User: The target is an RHS repeat domain-containing protein from Burkholderia gladioli, possibly just one domain of it.

Target sequence: MGRDDLHREVKRTLSSRVVQSLMYDPAGRIERQSIQRDKAPAALNMRRYRYDAAGQLTQIEDSRKGATDYRYDPVGRLTHVSRTGCE

Starting minibinder: MRREIARVERMIKTESPKAVAKALDRLAVKYPGSPAVRRLVLRAIEELGKREGAPVDADPERGSYVLPADGYDIVFLFNLPLAPDIDILPVNEQ

Structure prediction before any mutation:
């Protein structure tokens, strides 16, 4: 999208019916992702990605699946995965 | 994990693409970043594509695959953090 807002958006047509939108934060990491039908007014699915100060992914919020939280040990190994909003 | 993978491998042979995709999604969430789950998902894309008459090239450099099946678009995403990521989208939004 615009360079002056430091938040870049990229759209990709994945098939004749499915369009992906990716939004990156100023550090160049994926911050949001959405999936929508071509010509549809609203996204079918939306995700938000959150990172800790070390740049490790700590949460994915998904509009259909709920939130998944991730925790790491001091050397960067994934040690805990929990999902909320499931069921 | 090994028993769960073996169960899904059997599902790939006989179960609906939607049922297989749901099972793959559960494994991907439970074992994020697992190379074994990633390999299983790639195999499923190829096998389901053959069964549905839409062969899919399982190229690791592709960031996504869409498999249309039984009134759904099954979207596999690989170039996202802790991939693979699987979305099952009804074609008619019903």
């Amino acid at each position: 999208m615009g360079r002056d807002d430091l938040h870049r958006e990229v759209k990709r047509t994945l098939s004749s019916r499915v369009v992906q939108s990716l939004m990156y934060d100023p550090a160049g990491r994926i911050e949001r992702q959405s999936i929508q039908r071509d010509k549809a007014p609203a996204a079918l699915n939306m995700r938000r990605y959150r990172y800790d100060a070390a740049g490790q992914l700590t949460q994915i919020e998904d509009s259909r699946k709920g939130a998944t939280d991730y925790r790491y040990d001091p050397v960067g190994r994934l040690t805990h995965v929990s999902r909320t909003g499931c069921e | 994990m090994r028993r769960e993978i073996a169960r899904v491998e059997r599902m790939i042979k006989t179960e609906s693409p939607k049922a297989v995709a749901k099972a793959l999604d559960r494994l991907a969430v439970k074992y994020p970043g697992s190379p074994a789950v990633r390999r299983l998902v790639l195999r499923a894309i190829e096998e389901l594509g053959k069964r549905e008459g839409a062969p899919v090239d399982a190229d690791p450099e592709r960031g996504s695959y869409v498999l249309p099946a039984d009134g759904y678009d099954i979207v596999f995403l690989f170039n996202l953090p802790l991939a693979p990521d699987i979305d099952i989208l009804p074609v008619n939004e019903q």

What is the site like?

Advisor: It lies mostly on strands, mixing positive residues such as Arg37, Arg47 and Lys65 with hydrophobic ones such as Leu14, Ile35 and Leu44. Every structure and binding effect discussed here is computed, not measured.

User: What happens on mutating the binder's aspartate 73 to proline?

Advisor: The design comes out far behind in the prediction. Asp73 forms salt bridges with target Arg17 and Arg37, whereas the mutant cannot be placed reliably. Proline removes the charge and may also distort the strand.

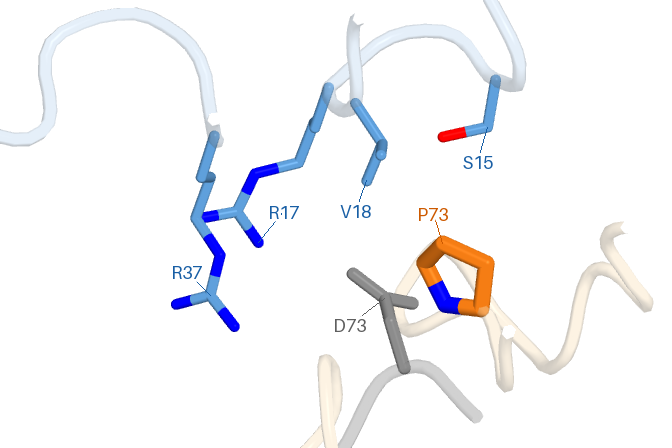
Aspartate 73 to proline, with the old side chain gray, the new one orange, and target Ser15, Arg17, Val18 and Arg37 blue. Only one of the repeated predictions is pictured each time, with dashes for its possible hydrogen bonds; a bond that most other predictions lack is treated as absent in the text.

User: And aspartate 85 to glutamine?

Advisor: This is predicted to strengthen binding greatly, and the design becomes the parent for further mutations. Gln85 still rests against target Arg47 but gives up aspartate's salt bridges to Arg47 and Lys65. Binder Asp87 also loses its bridge to target Lys65, while binder Glu93 gains a backbone hydrogen bond to target Arg37. A neutral side chain may relieve crowding of negative charges.

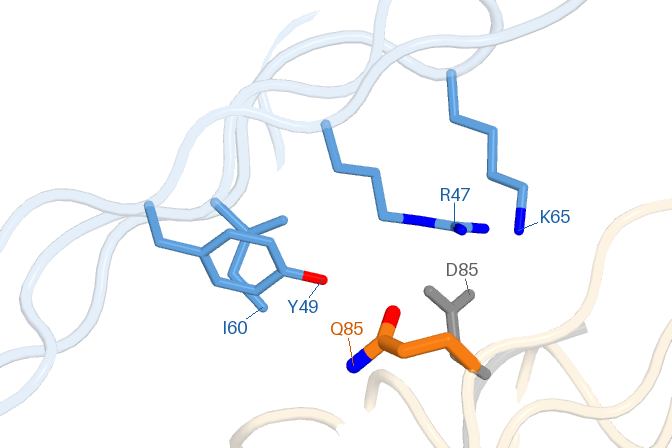
Aspartate 85 to glutamine, beside target Arg47, Tyr49, Ile60 and Lys65.

User: What about aspartate 57 to tyrosine?

Advisor: It comes out behind the parent in the prediction. Neither residue touches the target consistently. Binder Glu93 loses its bond to target Arg37, but no local contact explains the result.

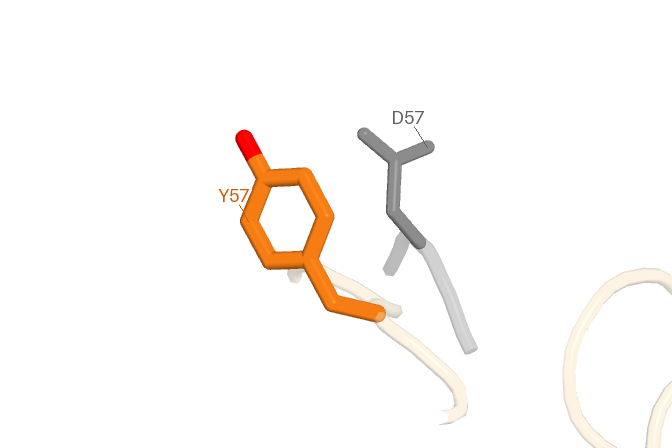
Aspartate 57 to tyrosine, with no target residue near enough to draw.

User: Valine 66 to glutamine?

Advisor: Predicted binding weakens sharply. Valine lies against target Leu14, Ser15 and Val18, while glutamine contacts only Ser15. Its new hydrogen bond there apparently cannot replace the hydrophobic packing.

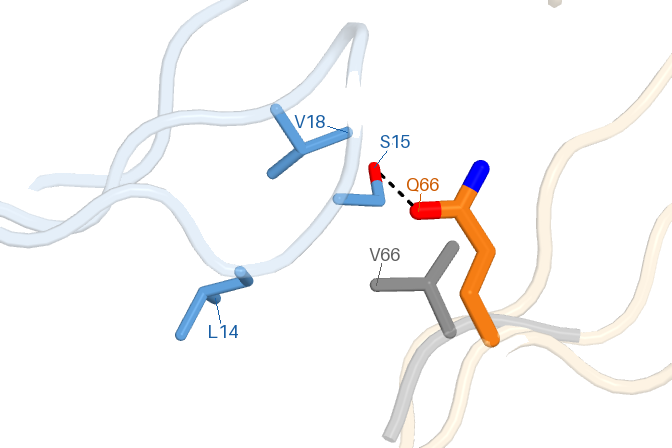
Valine 66 to glutamine, near target Leu14, Ser15 and Val18.

User: How does valine 91 to aspartate fare?

Advisor: It is predicted to weaken binding. Packing against target Arg17 gives way to salt bridges with Arg17 and Arg37, but binder Glu93 loses hold of target Arg37, Leu44 and Arg64. The new pairs may cost more nearby than they contribute.

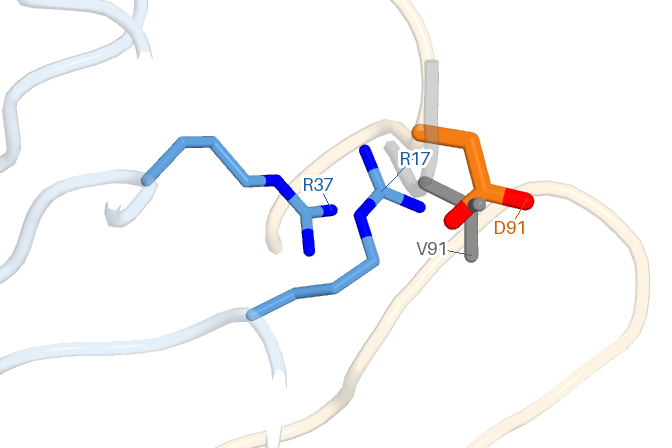
Valine 91 to aspartate, with target Arg17 and Arg37.

User: Proline 32 to tryptophan?

Advisor: That design falls behind in the prediction. The loop proline sits against target Tyr70, Leu78 and Val81. Tryptophan reaches only Leu78, suggesting that it is too bulky to settle there.

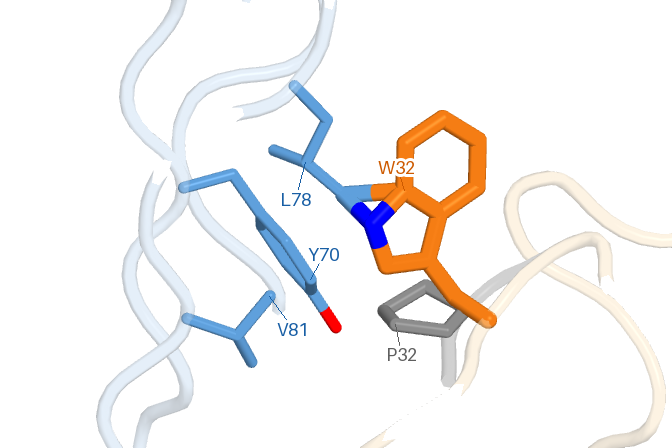
Proline 32 to tryptophan, by target Tyr70, Leu78 and Val81.

User: What does leucine 89 to lysine do?

Advisor: It is predicted to weaken binding greatly. In the parent, this strand leucine leans on target Leu44; with lysine, no dependable binding arrangement emerges. A positive charge probably suits neither that hydrophobic patch nor the arginines around it.

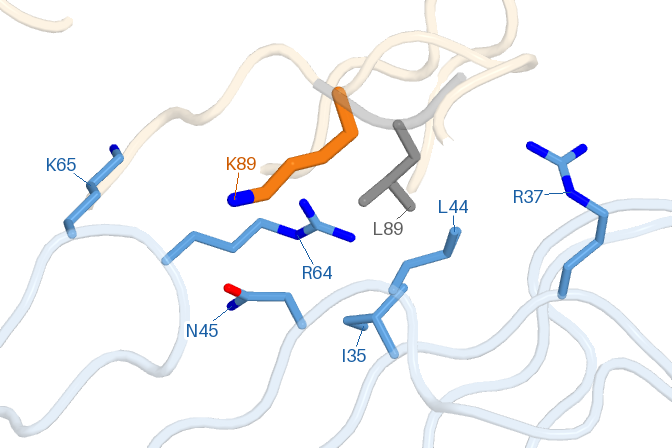
Leucine 89 to lysine, among target Ile35, Arg37, Leu44 and Arg64.

User: And proline 90 to glutamine?

Advisor: The prediction puts it far behind the parent. Pro90 makes a backbone hydrogen bond to target Arg37, while glutamine has no lasting contact, and packing elsewhere thins. Proline's rigid ring may hold the backbone in position for that bond.

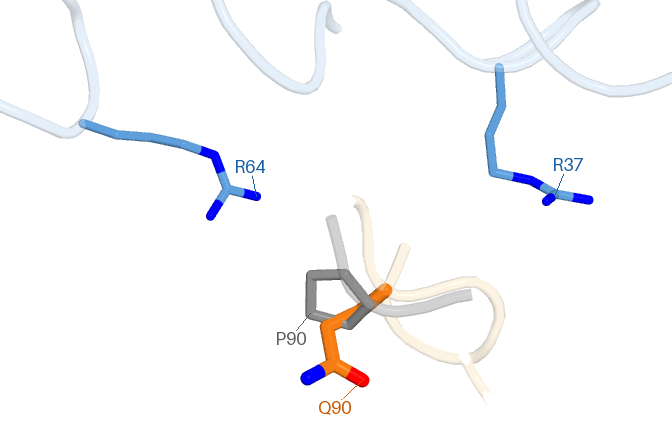
Proline 90 to glutamine, near target Arg37 and Arg64.

User: Leucine 89 to phenylalanine?

Advisor: This design comes out ahead in the prediction and becomes the parent. Where leucine touches target Leu44, phenylalanine also reaches Ile35, Asn45 and Arg64, so the larger nonpolar ring seems to fill the patch better. Binder Asp87 also regains its salt bridge with target Lys65.

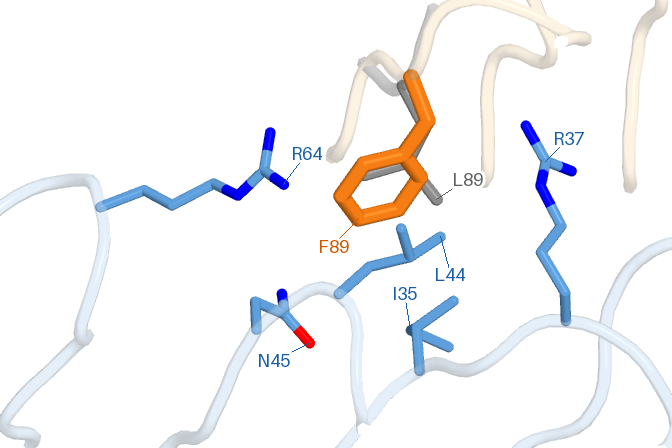
Leucine 89 to phenylalanine, among target Ile35, Leu44, Asn45 and Arg64.

User: What about isoleucine 88 to aspartate?

Advisor: Binding is predicted to be much weaker. Isoleucine only grazes target Arg64, and aspartate makes a backbone hydrogen bond to it. However, binder Asp87 loses its links to target Asn45 and Arg47, perhaps unsettled by the adjacent negative charge.

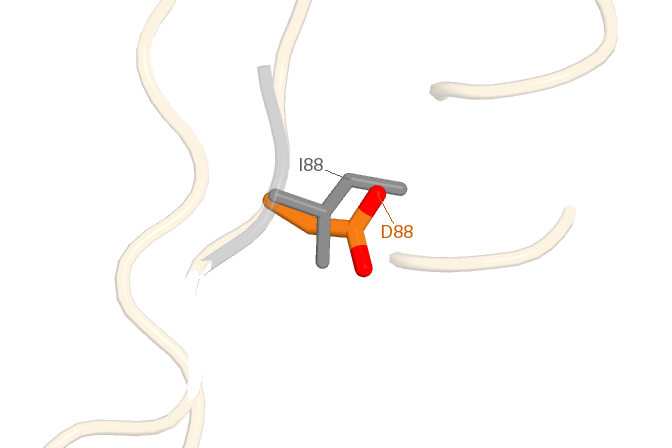
Isoleucine 88 to aspartate, with no target residue within drawing range.

User: Aspartate 73 to serine together with leucine 80 to isoleucine?

Advisor: The pair lands far behind in the prediction. Ser73 lacks the salt bridges to target Arg17 and Arg37, loop residue 80 moves from target Gln33 to Ile30 and Tyr49, and the binder shifts. The lost charge is a plausible cause, as with proline at 73, but the mutations' effects cannot be separated.

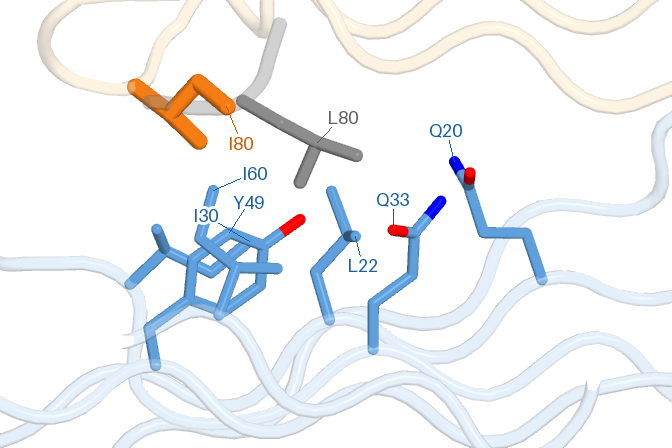
Leucine 80 to isoleucine, with target residues including Ile30, Gln33 and Tyr49.

User: Isoleucine 86 to proline, plus glutamate 93 to alanine?

Advisor: Together they are predicted to weaken binding severely, leaving the binder's placement uncertain. Proline, lacking an amide hydrogen, could disrupt Ile86's backbone bond to target Lys65, and alanine cannot keep Glu93's salt bridge with target Arg64. Either or both could be responsible.

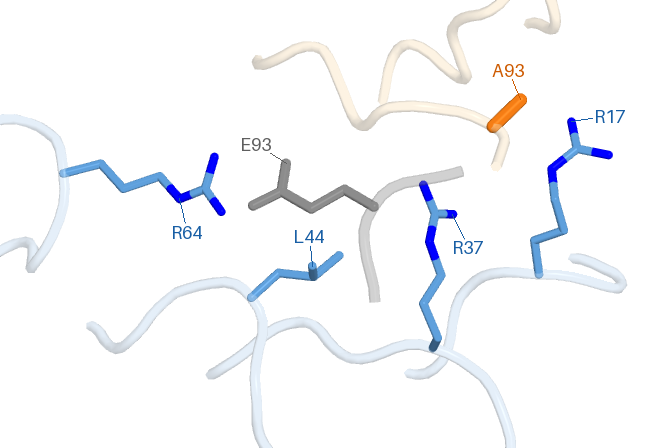
Glutamate 93 to alanine, overlaid on the parent's pose, with target Arg17, Arg37, Leu44 and Arg64.

User: Proline 32 to alanine, plus aspartate 57 to tyrosine?

Advisor: The combination comes out ahead in the prediction, and both mutations pass into the parent. Ala32 only brushes target Tyr70, Leu78 and Val81, where proline packs. Tyr57 meets target Ser15, where aspartate has no stable contact, and binder Asp25 adds a salt bridge to target Arg83. Tyrosine alone falls behind on an earlier parent and alanine is never tried alone, so neither can take the credit.

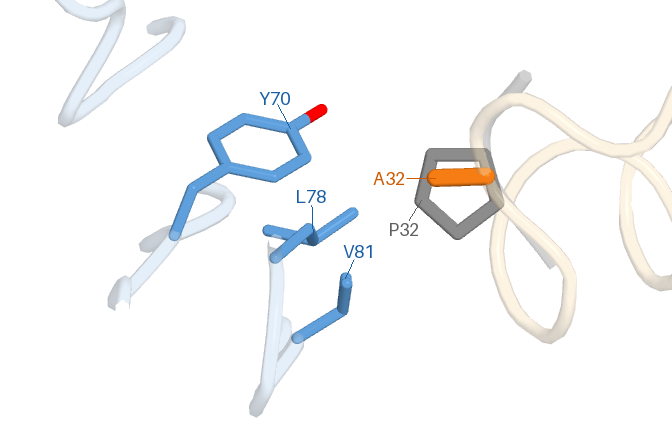
Proline 32 to alanine, by target Tyr70, Leu78 and Val81.

User: Then tyrosine 57 to glutamate?

Advisor: Predicted binding is about the same, so the parent keeps tyrosine. Glutamate also rests on target Ser15, suggesting that this contact needs no aromatic ring.

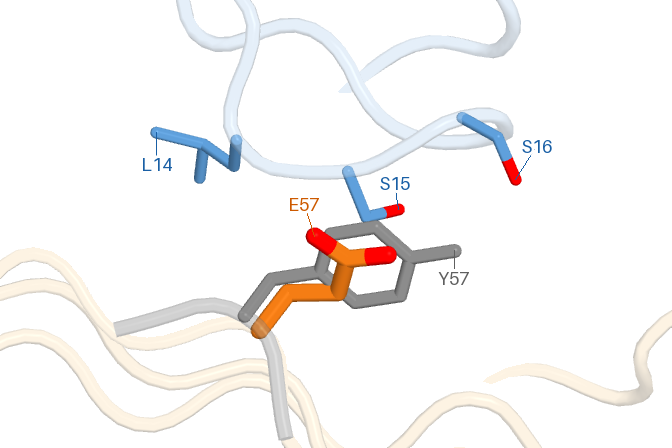
Tyrosine 57 to glutamate, beside target Leu14, Ser15 and Ser16.

User: Arginine 62 to isoleucine?

Advisor: It comes out roughly level in the prediction and is not kept. Either loop residue lies against target Arg12. Removing the like charge brings no clear benefit, perhaps because water already screens it.

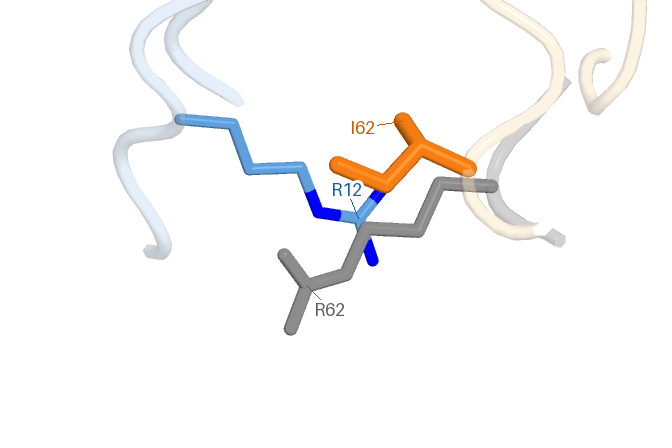
Arginine 62 to isoleucine, next to target Arg12.

User: How about isoleucine 86 to tryptophan?

Advisor: This mutation is predicted to weaken binding greatly. The backbone bond to target Lys65 survives, but binder Asp87 loses its bridge to that lysine, and binder Glu93 its links to target Arg37 and Arg64. The bulky ring may disturb how the strand lies.

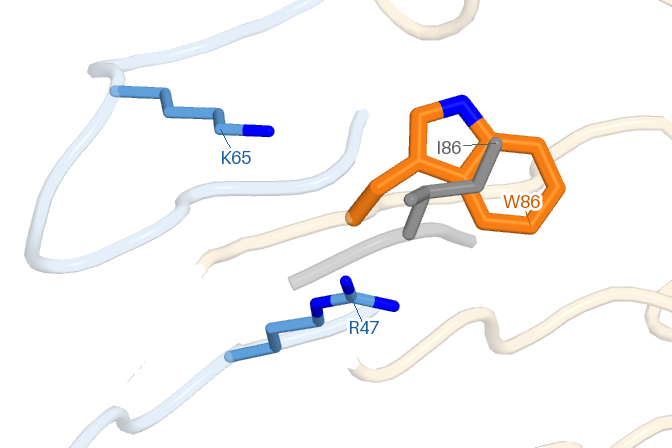
Isoleucine 86 to tryptophan, near target Arg47 and Lys65.

User: Aspartate 25 to glutamate?

Advisor: The prediction shows little change, and aspartate stays. Both acids reach from the binder's helix to pair with target Lys65 and Arg83. Glutamate adds packing against Lys65, but its extra length seems unimportant.

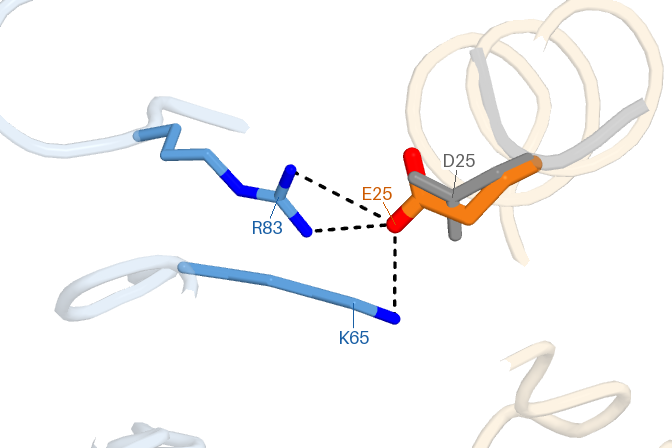
Aspartate 25 to glutamate, with target Lys65 and Arg83.

User: And glutamate 93 to lysine?

Advisor: The design comes out behind in the prediction. Glutamate bonds through the backbone with target Arg37, touches Leu44 and pairs with Arg64. Lysine keeps none of this, probably because those arginines repel it.

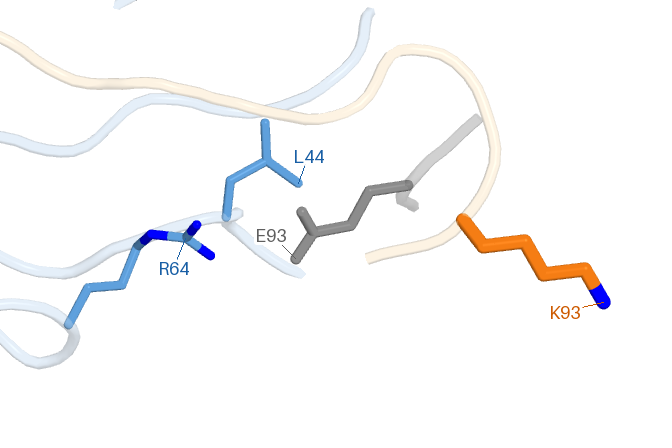
Glutamate 93 to lysine, near target Leu44 and Arg64.

User: Which design is best overall?

Advisor: The one combining proline 32 to alanine, aspartate 57 to tyrosine, aspartate 85 to glutamine and leucine 89 to phenylalanine. It comes out far ahead of the start in the prediction, with a confidently modelled interface.

Its sequence: MRREIARVERMIKTESPKAVAKALDRLAVKYAGSPAVRRLVLRAIEELGKREGAPVYADPERGSYVLPADGYDIVFLFNLPLAPQIDIFPVNEQ

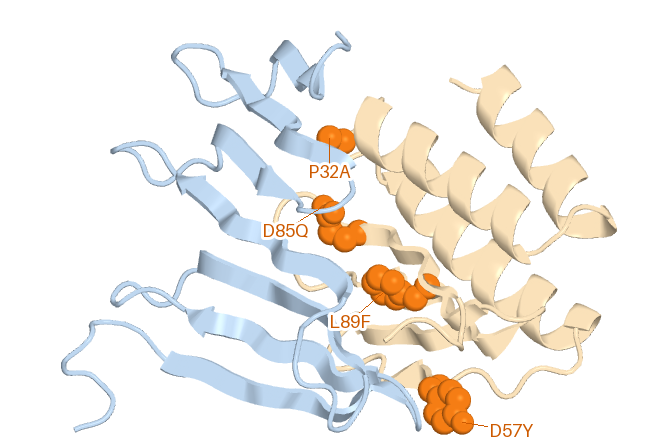
The final complex, with the target pale blue, the binder pale orange and side chains differing from the start as orange spheres.

User: What does this target want from a binder?

Advisor: The predictions favor acids at binder positions 25, 73, 87 and 93, facing the target's arginines and Lys65, but neutral glutamine at 85. They favor nonpolar packing too: valine at 66 against target Leu14 and Val18, and phenylalanine at 89 against target Ile35 and Leu44. Binder Ile86 and Pro90 supply backbone bonds to target Lys65 and Arg37 and appear worth preserving. Binder positions 57 and 62 allow some variety, though the gain with Tyr57 appears only alongside Ala32.

On the binder, the predictions disfavor lysine at 89 or 93, tryptophan at 32 or 86, glutamine at 66 or 90, and probably new prolines in the contacting strands. Extra acids at 88 or 91 also fare poorly, so even on this positive surface, a new charge has to be weighed against the neighboring contacts it may displace.